# A nanobody at the surface of a PilZ domain protein

The target was a PilZ domain-containing protein from Pseudomonadota.

Target sequence: MPSPERRQGTRKPLKYTAMLAHTAGHRLCTLRELSLSGAMLDVGWGALTHDAPVRLMVDLPVDSGVRGYTLSATVARVTTSGTALRFADLDAETLLALSQFLRTH

Starting nanobody, numbered sequentially along the chain: QVQLVESGGGLVQPGGSLRLSCAASGFTVRDADMYWVRQAPGKGPEWLSHMRAGSGSTKYTDSVKGRFTISRDNAKNTLYLQMNSLKPDDTAVYYCVASIIGESPVDYWGQGTQVTVSS

Predicted starting complex, target first:
């Protein structure tokens, strides 16, 4: 049976805590999916609208422990089941760190 | 539906060159953020390069900068990675990755193509 971690474009549900920042405030959220280009959050935030600028703050494991990354993004979609973010133009260091966190198959 | 098919991998001696191709269908490569990612045995994925949707501006990880060049041919709907001055450390499966503008930001991955650099 093929491993669920081999899926294209998505991962098995990821239960990872992150902080979502918007001009209206900060909110802890569950990161359901993560990719090079975006994230799916397990939270509906009624004030969020399509194209709203946000920042996703996530701690990623690195060799020296855990390092915090701030991922600038816009709201791509808000549904009753969650919120999709599209990342802004991430710099090379952030893309590399993100790719090391993601499992590819 | 969306499909990415990499080709052009193979066995090459150190110092050699290869050009990888990624034929895309189901979307227009100009309308997607396109990436090359590789994965060596026993290691995590390593992002190599990004070509931004629309503008086509590019970024590279330090280990390949100056040796690898990402490009696209919009008429053939194909992404390329020109790899020069190959080293044994470049041995990996190379993946083409796309995130289509205007959709939920999901990364689509190809099946990968093996590159082996060995004397």

Every structure and outcome here is a computed prediction, and none has been confirmed by experiment.

## CDR3 and the target's Ser35–Ser37 loop

The first candidate put glycine in place of the binder's Arg52, in CDR2, and asparagine in place of Asp107, in CDR3. The pair presumably made the binder far inferior to the baseline, the best design so far and at this point the starting one. Arg52 had only grazed the target's Ala88 and Asp89, while Asp107 had rested against the target's Ser35 and hydrogen-bonded to its Leu36 backbone. The variant had no reliable pose, and this candidate could not separate the two substitutions.

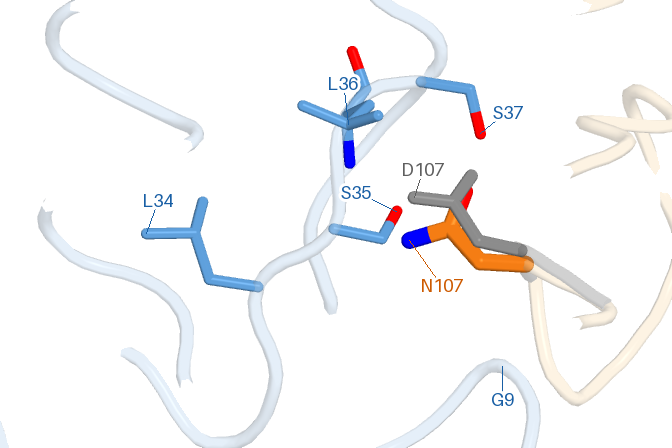
Asparagine in place of Asp107, overlaid on the baseline pose near the target's Ser35, Leu36 and Ser37, with the old side chain gray, the new one orange and target residues blue. Here and below, any dashes link polar atoms that lie close in one sampled model; the text counts only contacts that most of the models share.

Arginine in place of Glu103, in the binder's CDR3, yielded a much looser predicted binder. Glu103 had no stable contact with the target, yet reversing its charge left the model unable to place the nanobody with confidence. The contacts did not explain this.

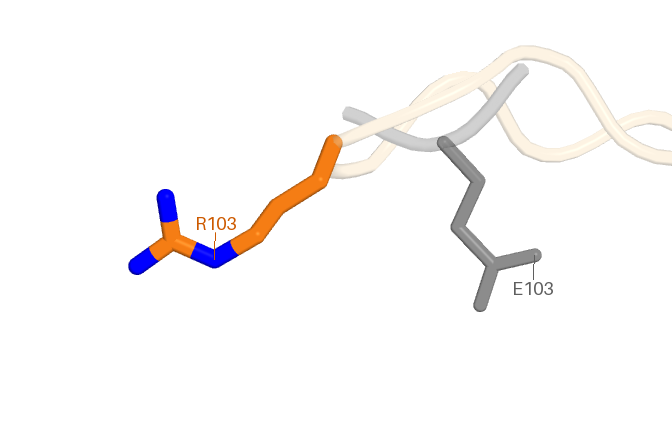
Arginine in place of Glu103, overlaid on the baseline pose, with no target residue near enough to draw.

With asparagine in place of the binder's Asp107 alone, the complex was predicted to hold far less tightly than the baseline. No dependable pose remained, so this substitution was enough to account for the first result. Asparagine is nearly the size of aspartate but trades a charged oxygen for an amide group that donates hydrogen bonds. The target's Leu36 backbone probably favored the stronger, charged acceptor.

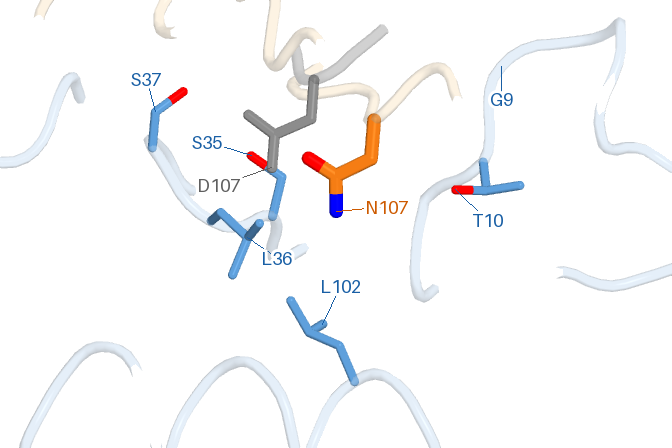
Asparagine in place of Asp107 beside the target's Ser35, Leu36 and Ser37.

Valine in place of Ile101, in CDR3, presumably made the binder superior to the baseline. Isoleucine had leaned on the target's Arg86, which the shorter valine hardly reached. Elsewhere, the binder's His50 gained contact with the target's Leu95, while the binder's Val106 and Asp107 stopped packing against the target's Thr10 and Ser35, respectively. A smaller side chain may have let the nanobody settle differently. This candidate became the baseline.

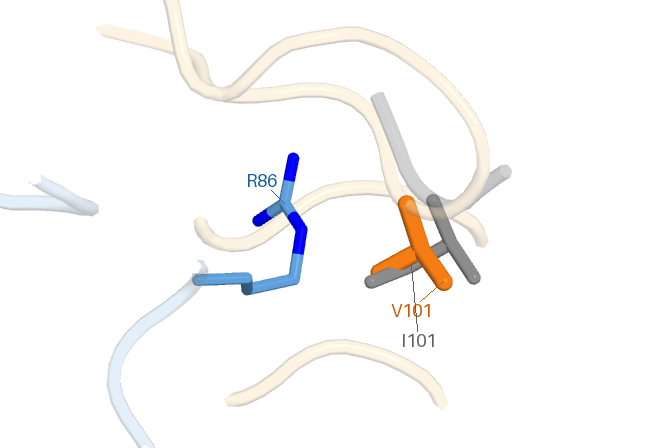
Valine in place of Ile101 beside the target's Arg86.

Valine in place of Pro105, also in CDR3, gave a far looser binder in the prediction. The proline had nestled against the target's Ser37, Gly38 and Arg86, with a backbone hydrogen bond to its Ser35. The valine variant found no convincing pose. Proline's ring restricts the backbone and may have helped hold CDR3 in shape.

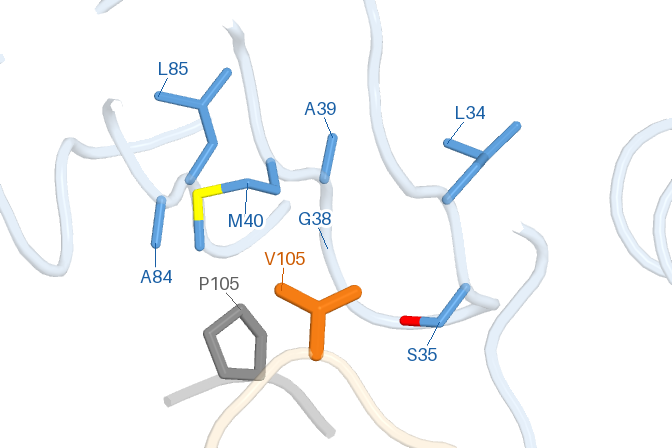
Valine in place of Pro105 near the target's Ser35, Gly38, Ala39 and Met40.

The complex carrying glutamine in place of the binder's Asp107 was expected to be much weaker than the baseline. The aspartate had been hydrogen-bonding to the target's Ser37 as well as its Leu36 backbone, and with glutamine the placement became uncertain. Like asparagine, glutamine is a neutral amide, which suggested that polarity alone was insufficient here.

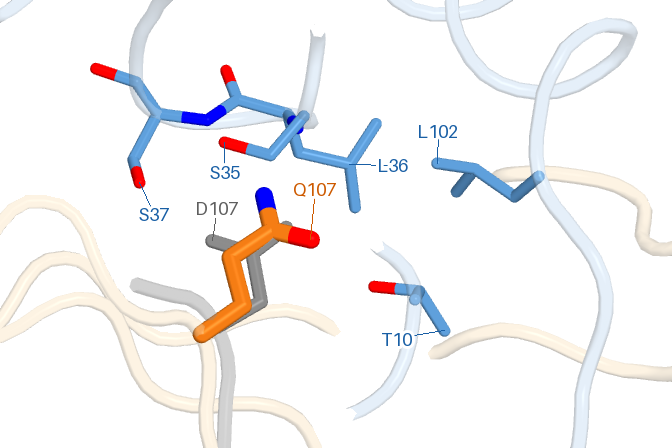
Glutamine in place of Asp107, overlaid on the baseline pose near the target's Ser35, Leu36 and Ser37.

Tyrosines in place of both Gly102 and Asp107 presumably left the binder far inferior to the baseline. Gly102 had merely brushed the target's Arg86, whereas Asp107 had bonded to the target's Leu36 and Ser37. No trustworthy pose emerged. Losing the aspartate could have been enough, so little could be concluded about a ring at position 102.

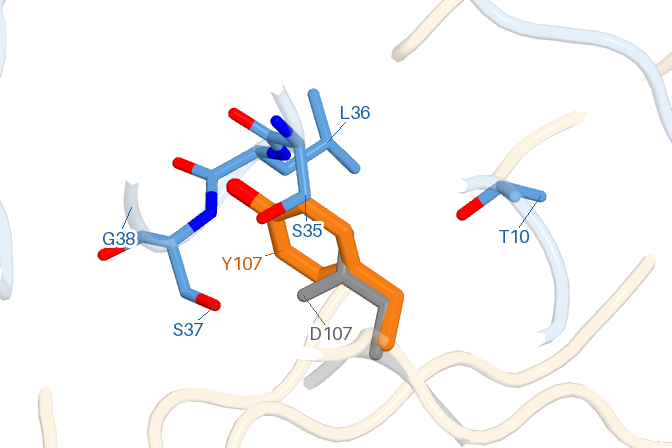
Tyrosine in place of Asp107, overlaid on the baseline pose near the target's Ser35 through Gly38.

## CDR2, CDR3 and the target's Arg86–Asp89 stretch

Lysine in place of Arg52, in CDR2, yielded a binder predicted to be about equivalent to the baseline. Arginine had lain against the target's Asp89, while lysine kept the positive charge but made no lasting contact. That packing apparently contributed little at this stage, and the baseline kept its arginine.

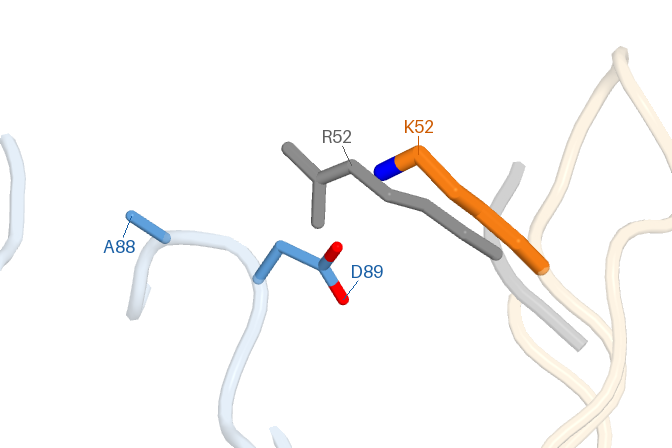
Lysine in place of Arg52 near the target's Ala88 and Asp89.

With aspartate in place of the binder's Ser99, in CDR3, the modelled complex held far less tightly. The serine had hydrogen-bonded to the target's Ser37, and the variant could not be positioned reliably. The binder's Asp107 already engaged that same target residue, so a second negative charge nearby may have brought repulsion or crowding.

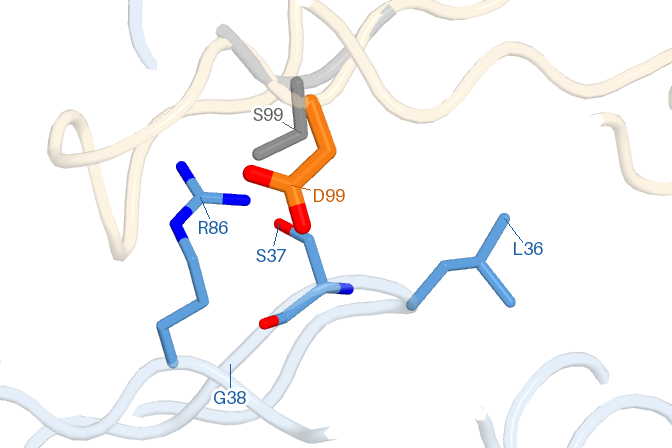
Aspartate in place of Ser99, overlaid on the baseline pose near the target's Leu36, Ser37, Gly38 and Arg86.

Tyrosine in place of Ile100, the next CDR3 residue, presumably made the binder much worse than the baseline. Ile100 had hydrogen-bonded to the target's Arg86 through its backbone, which tyrosine could in principle also do, yet no credible pose remained. The isoleucine side chain may have supported the loop's shape, though the contacts did not show this.

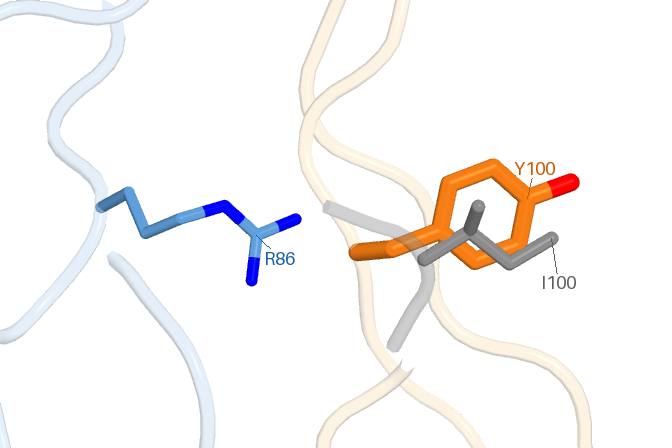
Tyrosine in place of Ile100, overlaid on the baseline pose beside the target's Arg86.

Tyrosine in place of the binder's Arg52 produced a looser predicted binder. It replaced arginine's packing on the target's Asp89 with a hydrogen bond. The binder's Pro45, Glu46 and Val106 also picked up contacts with the target's Ser99, Leu96 and Arg11, respectively. However, the binder's His50 lost the target's Leu95, and its Lys59 came away from the target's Leu90 and Asp91. Since lysine had been tolerated without any steady contact, the bulky neutral ring may have shifted the interface at a cost that the new bond did not repay.

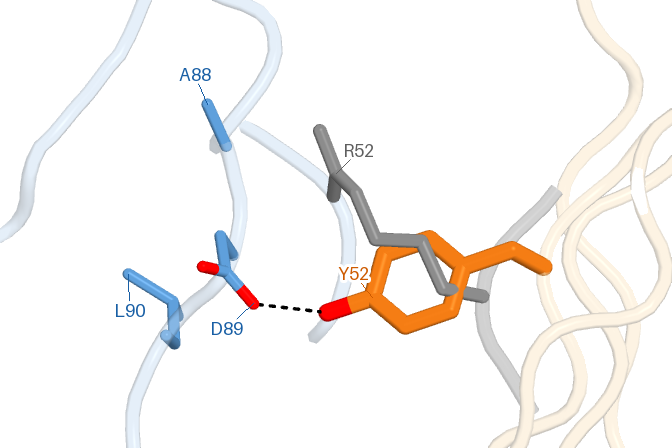
Tyrosine in place of Arg52 near the target's Ala88, Asp89 and Leu90.

The complex with histidine in place of the binder's Tyr108, in CDR3, was predicted to hold more tightly than the baseline. Neither residue touched the target consistently, so the contacts offered no explanation. An indirect effect on the neighboring Asp107 was possible. Histidine was carried forward, joining Val101 in the new baseline.

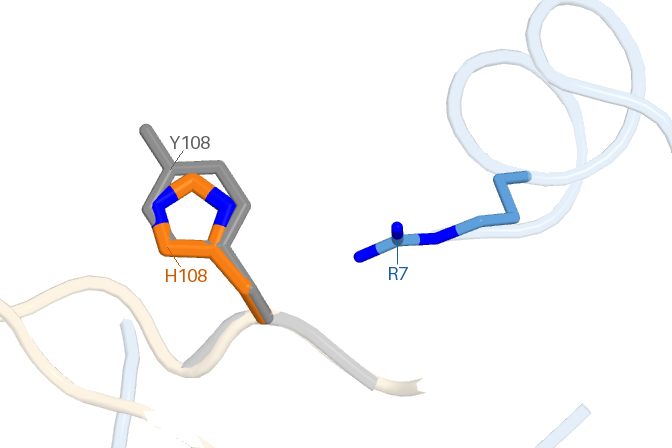
Histidine in place of Tyr108 near the target's Arg7.

Alanine in place of Arg52, together with glutamate in place of Ile100, presumably made the binder far inferior to the baseline. Arg52 had packed against the target's Asp89, and the Ile100 backbone had bonded to the target's Arg86. The variant had no well-defined pose. The earlier result with tyrosine cast suspicion on position 100, but neither of these substitutions was tried alone.

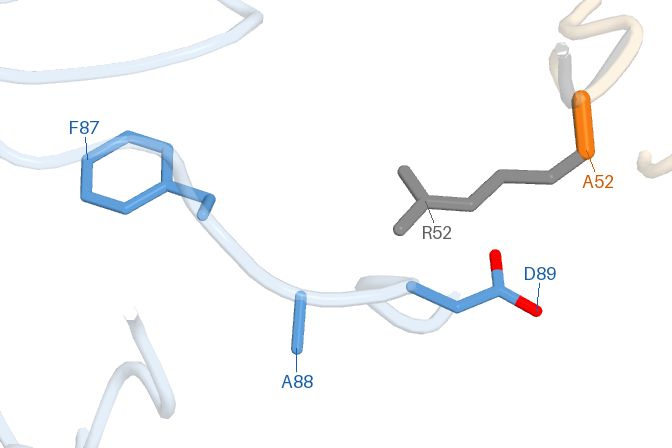
Alanine in place of Arg52, overlaid on the baseline pose near the target's Phe87, Ala88 and Asp89.

## CDR1 and CDR3 around the target's Leu36 and Ser37

Glutamine in place of Pro105 and lysine in place of Asp107 yielded a binder expected to be far looser. The proline had sat against the target's Ser37, Gly38 and Arg86, and the aspartate had engaged the target's Ser35, Leu36 and Ser37. The model could no longer settle on a pose. Losing either proline's rigidity or aspartate's negative charge might have sufficed.

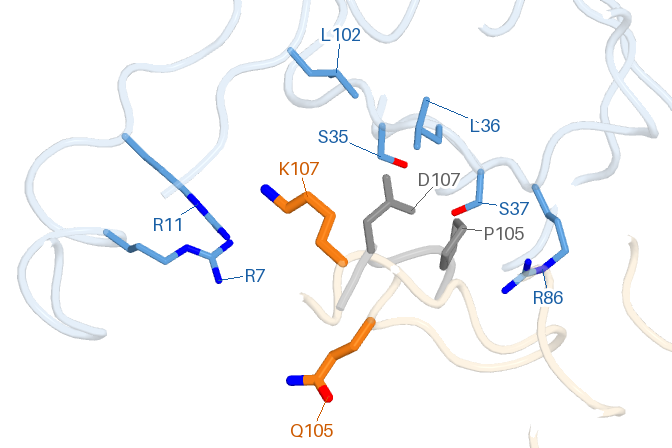
Glutamine in place of Pro105 and lysine in place of Asp107, overlaid on the baseline pose near the target's Ser35, Leu36, Ser37 and Arg86.

With histidine in place of the binder's Tyr35, in CDR1, and glutamine in place of Val101, the modelled complex held more tightly than the baseline. Histidine packed against the target's Leu36 as tyrosine had, while glutamine gave up valine's faint contact with the target's Arg86.

The larger changes lay elsewhere. The binder's Arg52 formed a salt bridge with the target's Asp89, and its Ser104 hydrogen-bonded to the side chain and backbone of the target's Ser37. Meanwhile, the binder's Ser99 lost its hydrogen bonds to the target's Ser37 and Arg86, and its Lys59 left the target's Leu90. This rearrangement may explain the gain, though neither substitution could be credited separately. Both entered the baseline.

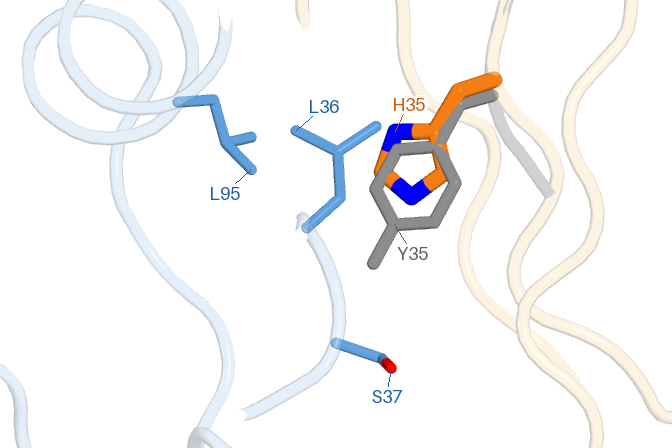
Histidine in place of Tyr35 near the target's Leu36, Ser37 and Leu95.

Threonine in place of Ser104 and valine in place of Pro105 presumably made the binder inferior to this baseline. Ser104 had hydrogen-bonded to the target's Ser37 and, through its own backbone, to the target's Arg77, besides packing on the target's Arg86. Threonine only rested against the target's Ala76. Valine kept proline's backbone bond to the target's Ser35 and its packing on Gly38, Ala39 and Met40, and also reached the target's Glu33. The binder's Asp107, however, lost its hydrogen bond to the target's Ser35.

Added packing apparently did not make up for the lost polar contacts. Valine at 105 was compatible with a pose this time, so its effect probably depended on the surrounding sequence.

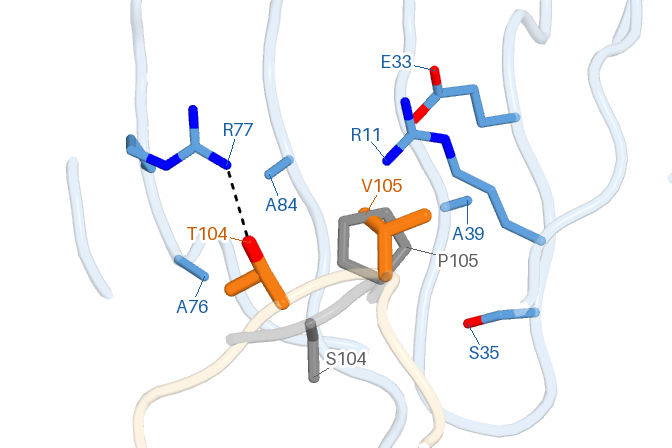
Threonine in place of Ser104 and valine in place of Pro105 near the target's Glu33, Ser35, Ala76 and Arg77.

Asparagine in place of Asp107, applied to this baseline, yielded a far looser predicted binder. By now the aspartate was hydrogen-bonding to the target's Ser35 and Ser37 side chains and to its Leu36 and Ser37 backbone. Again the amide left no reliable pose. A pocket lined with hydroxyl and backbone donors would suit a carboxylate, whose oxygens can both accept hydrogen bonds.

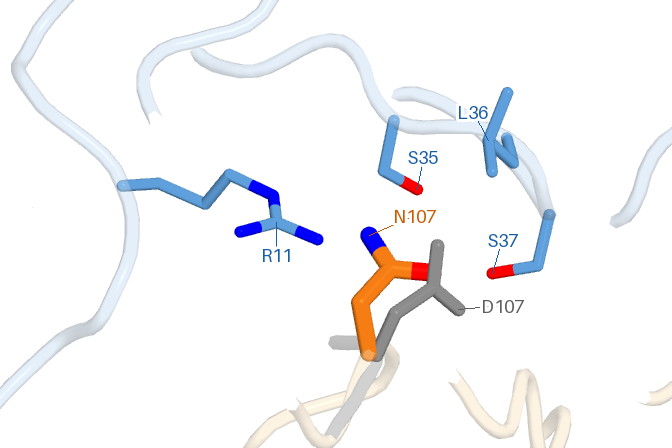
Asparagine in place of Asp107, overlaid on the baseline pose near the target's Arg11, Ser35, Leu36 and Ser37.

The complex with threonine in place of the binder's Ser104 and leucine in place of its Asp107 was computed to be far weaker than the baseline. Both original residues had hydrogen-bonded to the target's Ser37, and the variant's placement was uncertain. Leucine's side chain cannot form hydrogen bonds, which offered a likely cause, although threonine may have contributed.

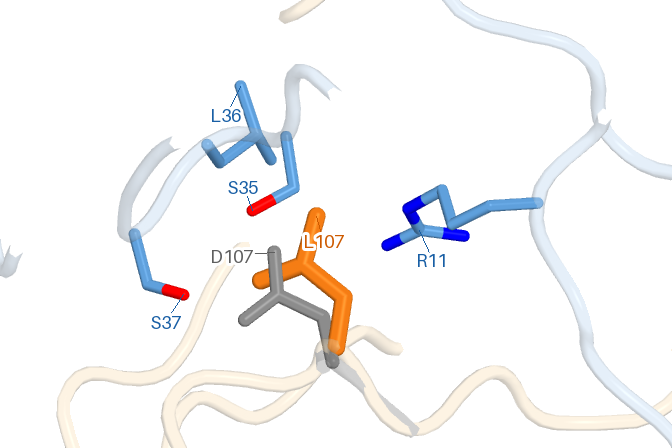
Leucine in place of Asp107, overlaid on the baseline pose near the target's Arg11, Ser35, Leu36 and Ser37.

Tyrosine in place of Val97 and glycine in place of Ser99, both in CDR3, presumably left the binder about on par with the baseline. Valine had scarcely reached the target's Leu36, whereas tyrosine bonded to that residue's backbone and packed against the target's Leu36 and Leu102. Glycine, like serine, only skimmed the target's Ser37. The binder's Trp47 lost its contact with the target's Leu36, so one aromatic contact may simply have replaced another. Neither substitution was kept.

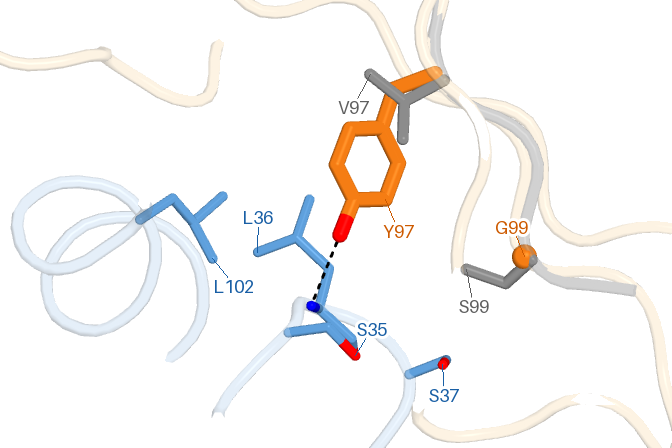
Tyrosine in place of Val97 and glycine in place of Ser99 near the target's Ser35, Leu36, Ser37 and Leu102.

## The whole interface

The best design carried histidine in place of Tyr35, glutamine in place of Ile101 (by way of valine) and histidine in place of Tyr108. It was predicted to bind far better than the starting nanobody, with a confidently modelled interface.

Its sequence: QVQLVESGGGLVQPGGSLRLSCAASGFTVRDADMHWVRQAPGKGPEWLSHMRAGSGSTKYTDSVKGRFTISRDNAKNTLYLQMNSLKPDDTAVYYCVASIQGESPVDHWGQGTQVTVSS

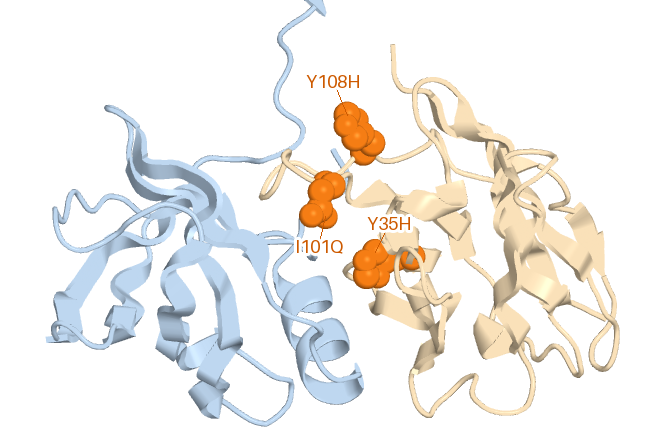
The whole final complex, with the target pale blue, the binder pale orange and the side chains that differ from the start as orange spheres.

Above all, the predictions favored aspartate at binder position 107, facing the target's Ser35–Ser37 loop. Every candidate that replaced it lost its pose, even with the similarly sized asparagine. Next to it they favored a small hydroxyl side chain, Ser104, bonding to the target's Ser37, and a rigid Pro105 lying against the target's Gly38–Met40 strand.

The binder's positively charged Arg52 and Lys59 paired with the target's Asp89, although lysine at 52 had been tolerated earlier. The binder's His35 and Trp47 covered the target's Leu36, with Trp47 also lying along the helix at Ala92, Leu95 and Leu96. The binder's Pro45 and Trp109 packed on the target's Leu102 and Thr104, and its Gln39 hydrogen-bonded to that threonine. These framework residues, including Trp47, were never varied, so their importance was inferred from contacts alone.

The predictions favored leaving binder positions 101 and 108 free of steady target contact, with glutamine and histidine in the best design. They argued against tyrosine at 52 or 100, aspartate at 99, arginine at 103 and, most consistently, giving up the carboxylate at 107.